Redesigning a nanobody against an acylphosphatase

The target is an acylphosphatase from a Chloroflexota bacterium: MEIGETAQLEAVVYGQVQGVYFRLHTRHKALGLGLVGYVENRPDGSVHVLAQGEEDDLRSLLAWLQHGPDLARVTAVDVTWSRTGRGYARFEVHE

The starting nanobody, numbered sequentially along its chain: QVQLVESGGGVVQTGDSLMLSCTVSGHNFSRNLMGWFRQTPRKQREFVAAITSNEIVKIYGNSVKGRFTVSRDNAKNMVYLRMNSLKPEDTAVYFCAVQALDSFYFPDEEYYAYWGQGTQVTVSS

In silico complex, binder last:
Amino acid sequence: MEIGETAQLEAVVYGQVQGVYFRLHTRHKALGLGLVGYVENRPDGSVHVLAQGEEDDLRSLLAWLQHGPDLARVTAVDVTWSRTGRGYARFEVHE
Amino acid sequence: QVQLVESGGGVVQTGDSLMLSCTVSGHNFSRNLMGWFRQTPRKQREFVAAITSNEIVKIYGNSVKGRFTVSRDNAKNMVYLRMNSLKPEDTAVYFCAVQALDSFYFPDEEYYAYWGQGTQVTVSS
């Protein structure tokens, strides 16, 4: 576990975003940016992302989340931005 | 000349709701990120919320998550902050701000070129 504070982005992505490989593509993007955290589907049809890392890398992830993978149709992204202790070692898809 | 004017502040009770409005004049910022900040006498200015020009992304500080909602009306060059479930800790002067060079540096004051004079929100316990 990393000691000290890191930036955190928590996003809820709305639209036609489940069943389009959104979670898989999100993990791929996060790993390429060196981010940790997780992504999961929510019962309301949204995709929930929690990511921690460097601010510029988190902004790159957010820029991508606005569009998602080609099959997705993103209509809204609600974000909570914070600084917190790092609580993750990797980026995972939660089933 | 660019001017931002906040309105809608006042004195309310814990648990109440308020809606703040910000009118931007002198230039059209429909393609720029707009944000809300707040300041108490003893603290640095705190990021509250921001919204992208296309309205898809809405960003909140952790202290207001789930209680505040930011929105905008690009045709009227306005930005709004709906504040629900207000707490005494929300007592502050609230400022709207707009970026001249659109960016995702939403929590950083230095990236906002224009600021309002602020509106006071006071939440009694």

Every structure and every effect on binding described here was predicted by computation, not measured.

The first design made the replacement V57->Q in the nanobody's CDR2, where the valine rested against the target's L62 and Q66. It was predicted to bind far more weakly, and the starting sequence remained the current lead. No reliable bound arrangement emerged, perhaps because a longer, polar side chain suited this greasy spot poorly.

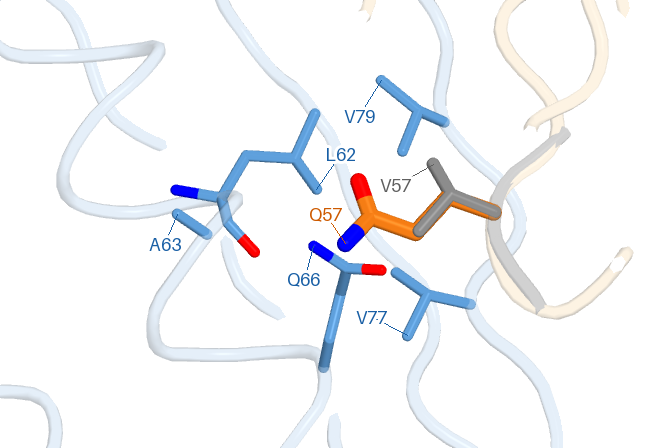
V57->Q laid onto the earlier design's pose near target L62, Q66 and V77, with the old side chain gray, the new one orange and target residues blue. Throughout, dashed lines are the polar contacts of just the one model drawn; a bond that most other predictions lack is treated as absent in the text.

P107->N changed a CDR3 proline that lay against the target's W81. The predicted effect was positive, and this design became the current lead. The asparagine formed a hydrogen bond to the target's R59, and the backbone of the nanobody's F104 gained one to the same arginine. Trading a rigid ring for a polar side chain probably helped the loop settle around R59.

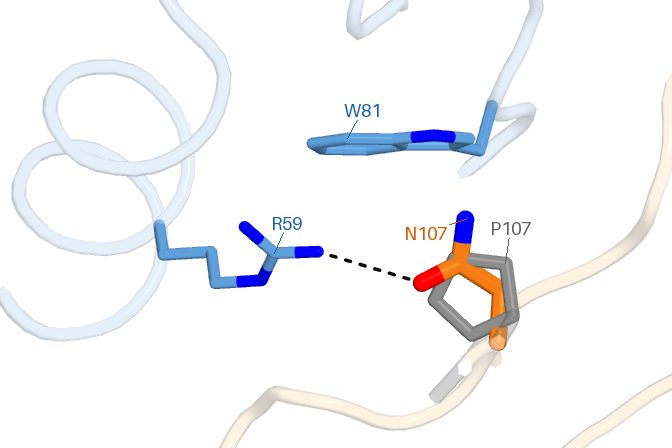
P107->N with target R59 and W81.

Next came N54->D + Y105->R. In CDR2, N54 only grazed the target's Q66, while Y105 in CDR3 hydrogen-bonded to the target's D56 and leaned on its R59. The pair gave a poorer predicted binder and was dropped. D54 stayed at the fringe. R105 formed a salt bridge with D56 but put a positive charge beside R59, a possible cost, although this design could not separate the two replacements.

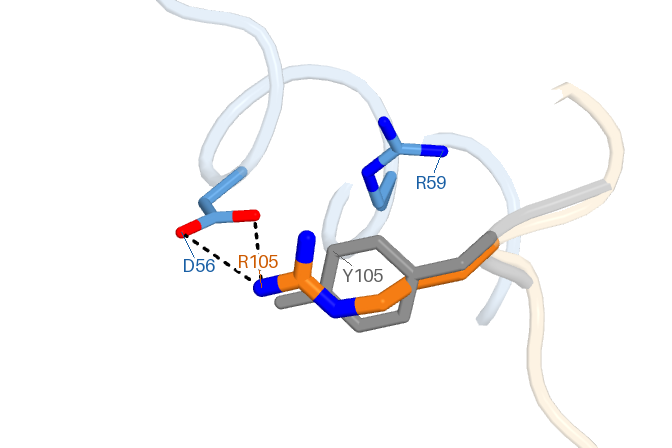
Y105->R with target D56 and R59.

D108->K reversed the charge of a CDR3 residue with no lasting target contact in the current lead. This design was expected to be a stronger binder and took over as the lead. The lysine made no lasting contact either, but the nanobody's F104 now touched the target's Q66, and N107 touched its W81. In the starting design D108 had sat near the target's E55, so removing a repulsion between acids may have helped.

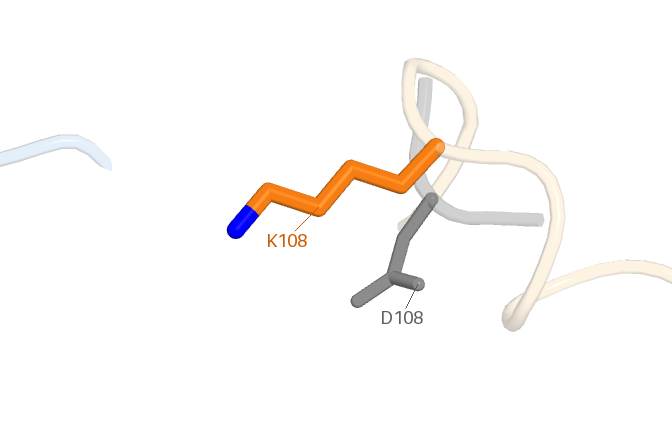
D108->K, with no target residue close enough to draw.

The nanobody's own E55, in CDR2, had no regular partner on the target, and E55->G removed its side chain. Predicted binding was about the same, so the current lead stayed. The glycine also made no contact, and N107 lost touch with the target's W81. This glutamate seemed to contribute little.

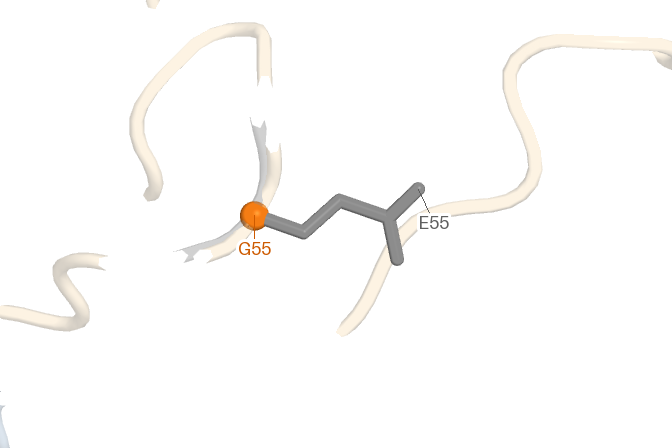
E55->G in the nanobody, with no target residue close enough to draw.

Y111->Q replaced a CDR3 tyrosine that likewise made no consistent contact with the target. The result was far inferior by the score and was discarded. The complex could not be modelled with confidence. Target contacts did not explain this, but the ring may have supported the shape of CDR3.

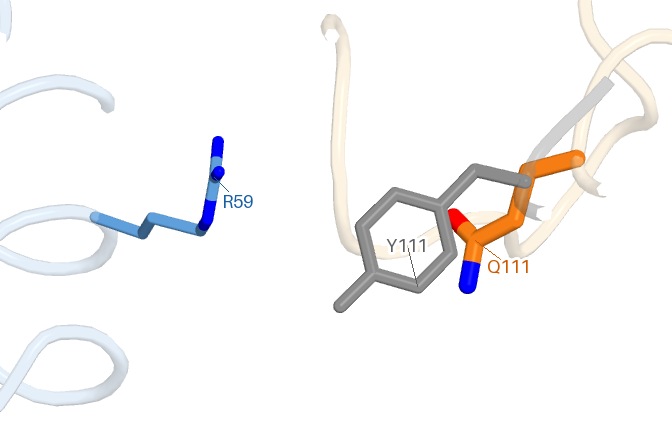
Y111->Q with target R59.

V57->I added one carbon to the valine, which in the current lead nestled against the target's L62, Q66 and V77. The predicted effect was neutral, and the valine was retained. Isoleucine still met L62 and Q66 but not V77, and the nanobody's F104 lost its contact with Q66. Being hydrophobic and branched next to the backbone, like valine, it apparently fitted without adding anything.

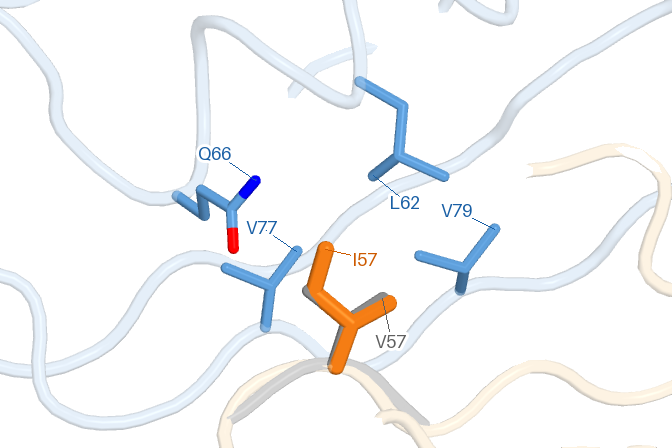
V57->I with target L62, Q66, V77 and V79.

I56->F + V57->L changed neighbors in CDR2. I56 lay against the target's T75 and A76 and shared a backbone hydrogen bond with its V77, while V57 touched L62, Q66 and V77. This design was expected to be a much weaker binder and was set aside. It had no dependable docking position. The bulkier side chains may have disturbed the backbone pairing, but neither could be blamed alone.

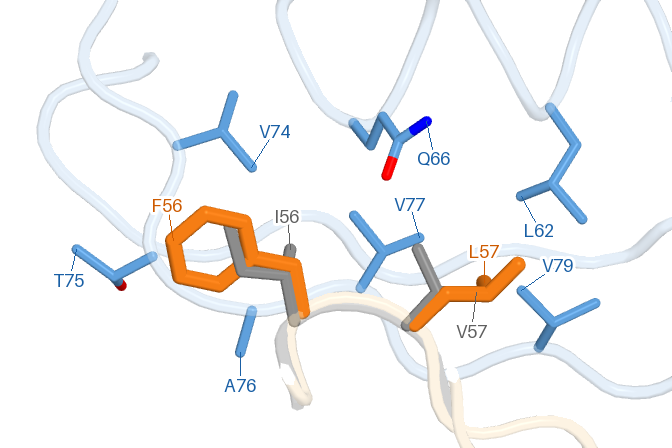
I56->F + V57->L laid onto the earlier design's pose near target L62, Q66, T75, A76 and V77.

In CDR3, F106->I replaced a ring that sat against the target's W81. The predicted effect was strongly negative, and phenylalanine stayed. The isoleucine found no stable contact, and the nanobody shifted on the target. A shorter, branched side chain probably could not reproduce the broad contact between aromatic rings.

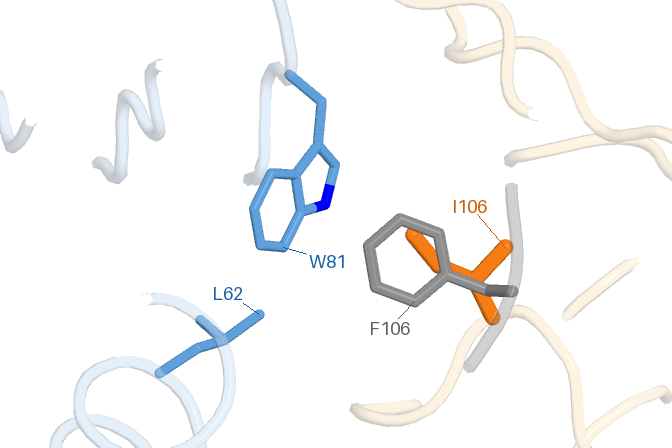
F106->I with target L62 and W81.

V57->A shortened the side chain that touched the target's L62, Q66 and V77. It gave a far poorer predicted binder, leaving the current lead in place. Alanine reached only Q66, which the nanobody's I56 now also touched. Together with the glutamine and isoleucine results, this suggested that the site needed filling with a hydrophobic group of roughly valine's size.

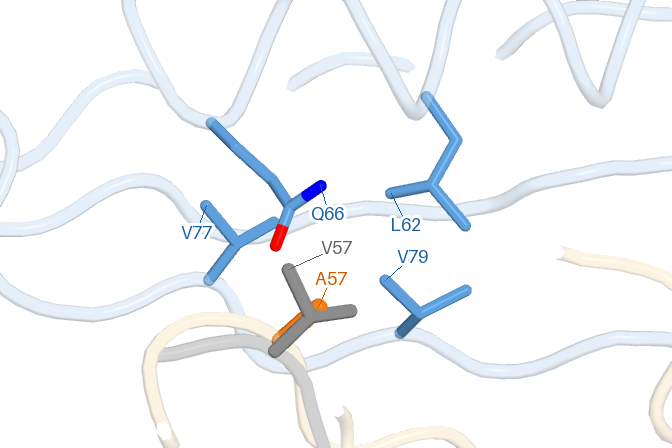
V57->A with target L62, Q66, V77 and V79.

I56->E + N107->L altered both loops. I56 had its contacts with the target's T75, A76 and V77, and N107 rested on the target's W81. The design was predicted to bind much more weakly and was not kept. No trustworthy complex was obtained. A charge in place of the hydrophobic I56 or the loss of the polar group at 107 could each have been responsible.

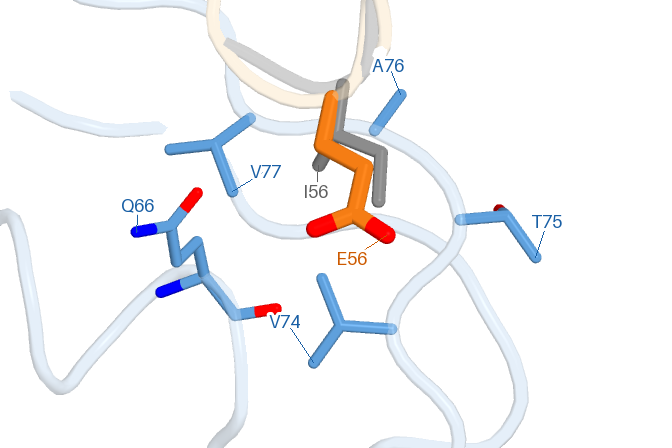
I56->E laid onto the earlier design's pose near target T75, A76 and V77.

N107->G stripped away the side chain that lay against the target's W81. By the score this design was far inferior, so asparagine remained. Glycine held no contact with the target. Since proline and asparagine had both reached the target and both fared better, the likely costs were the missing side chain and a floppier loop.

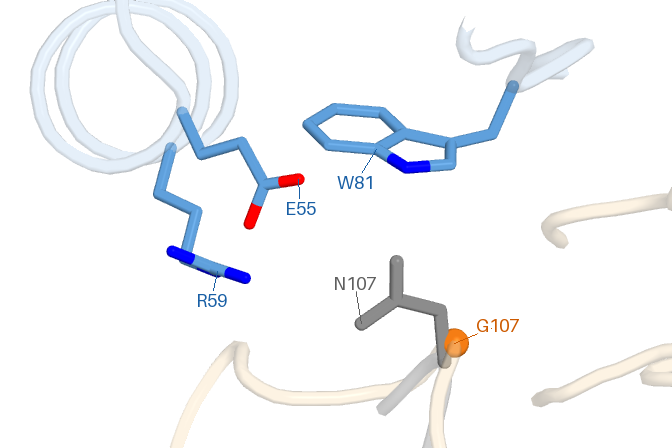
N107->G with target E55, R59 and W81.

E55->A + L101->G changed nanobody residues in CDR2 and CDR3, neither of which touched the target consistently. The combination was a better predicted binder, and both replacements entered the current lead. Neither new residue made a lasting contact, and N107 lost the one with the target's W81, so the contacts did not explain the gain. Glycine at 55 had made little difference, which hinted at a role for position 101, but neither replacement was tested alone.

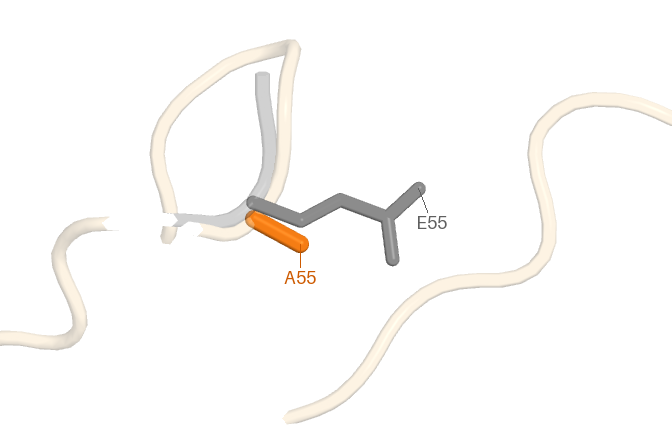
E55->A in the nanobody, with no target residue close enough to draw.

F106->Y added a hydroxyl to the ring lying against the target's W81. A much weaker binder was expected from this change, and it was not adopted. Tyrosine still touched W81, so no lost contact accounted for the drop. The hydroxyl may have been hard to accommodate in hydrophobic surroundings. With isoleucine also faring poorly, the site seemed to prefer a nonpolar aromatic ring.

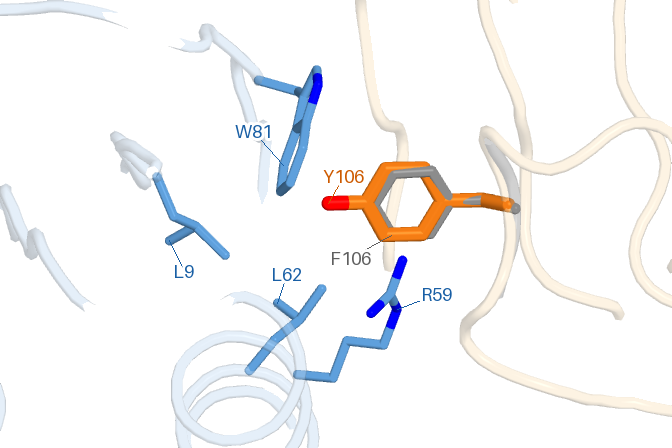
F106->Y with target L9, R59, L62 and W81.

K58->N + F104->K came next. In CDR2, K58 made backbone hydrogen bonds with the target's V77 and V79. In CDR3, F104 spread across the target's R59, L62, A63 and Q66, and its backbone hydrogen-bonded to R59. The predicted effect was negative and large, and the current lead was unchanged. N58 kept the backbone bonds and added a hydrogen bond to the target's D78, while K104 kept only the interactions with R59. Losing the ring's coverage of the helix was the likelier cause, though it was not isolated.

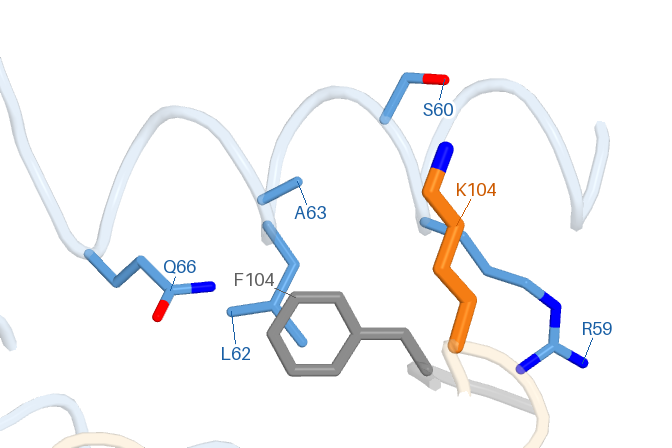
F104->K with target R59, L62, A63 and Q66.

Y105->R was then made on its own, replacing the tyrosine that hydrogen-bonded to the target's D56 and leaned on its R59. This design was predicted to bind more weakly, and tyrosine was retained. Arginine again formed a salt bridge with D56 while crowding R59 with like charge. The nanobody's K108, which in the current lead paired with the target's E55 and sat near R59, moved away from both. A neutral hydrogen-bond donor apparently suited this patch of mixed charges better.

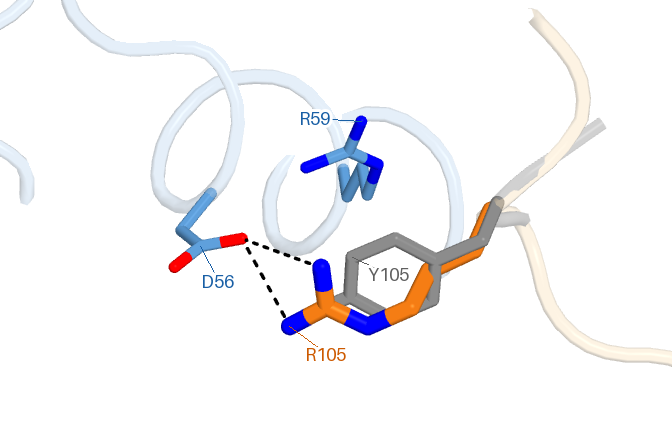
Y105->R with target D56 and R59.

The best design overall carried E55->A + L101->G + P107->N + D108->K. It was predicted to bind far more tightly than the starting nanobody, with a confidently modelled interface.

Its sequence: QVQLVESGGGVVQTGDSLMLSCTVSGHNFSRNLMGWFRQTPRKQREFVAAITSNAIVKIYGNSVKGRFTVSRDNAKNMVYLRMNSLKPEDTAVYFCAVQAGDSFYFNKEEYYAYWGQGTQVTVSS

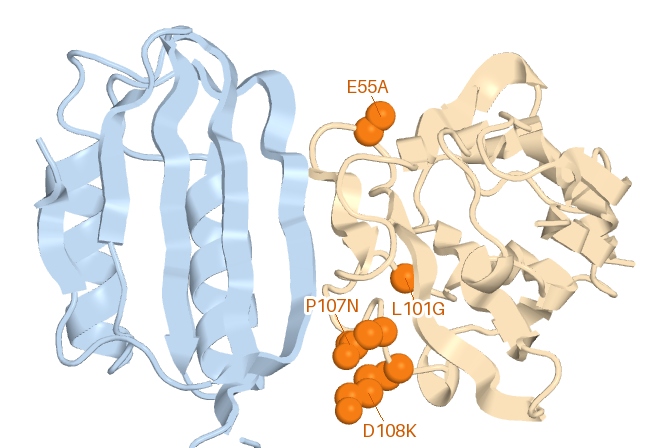
The whole final complex, with the target pale blue, the nanobody pale orange and the side chains that differ from the start as orange spheres.

For this target, the predictions favor a binder that pairs with the strand running through V77, V79 and W81 and covers the helix beside it. The nanobody's I56, K58, Y60 and N62 supplied the backbone hydrogen bonds, while I59 rested on the target's V79 and K65 formed a salt bridge with its E10. Of these, only 56 and 58 were varied, and never alone. Between strand and helix, binder position 57 favors valine or isoleucine over anything tiny or polar.

In CDR3, the favored residues are phenylalanine at 104 across the helix, tyrosine at 105 toward the target's D56, and phenylalanine at 106 against its W81. Asparagine at 107 can hydrogen-bond to the target's R59, and lysine at 108 can pair with its E55. Small residues at binder positions 55 and 101 were favored as a pair. The predictions argue against arginine at 105, isoleucine or tyrosine at 106, glycine at 107 and glutamine at 111, where the tyrosine mattered despite having no lasting contact with the target.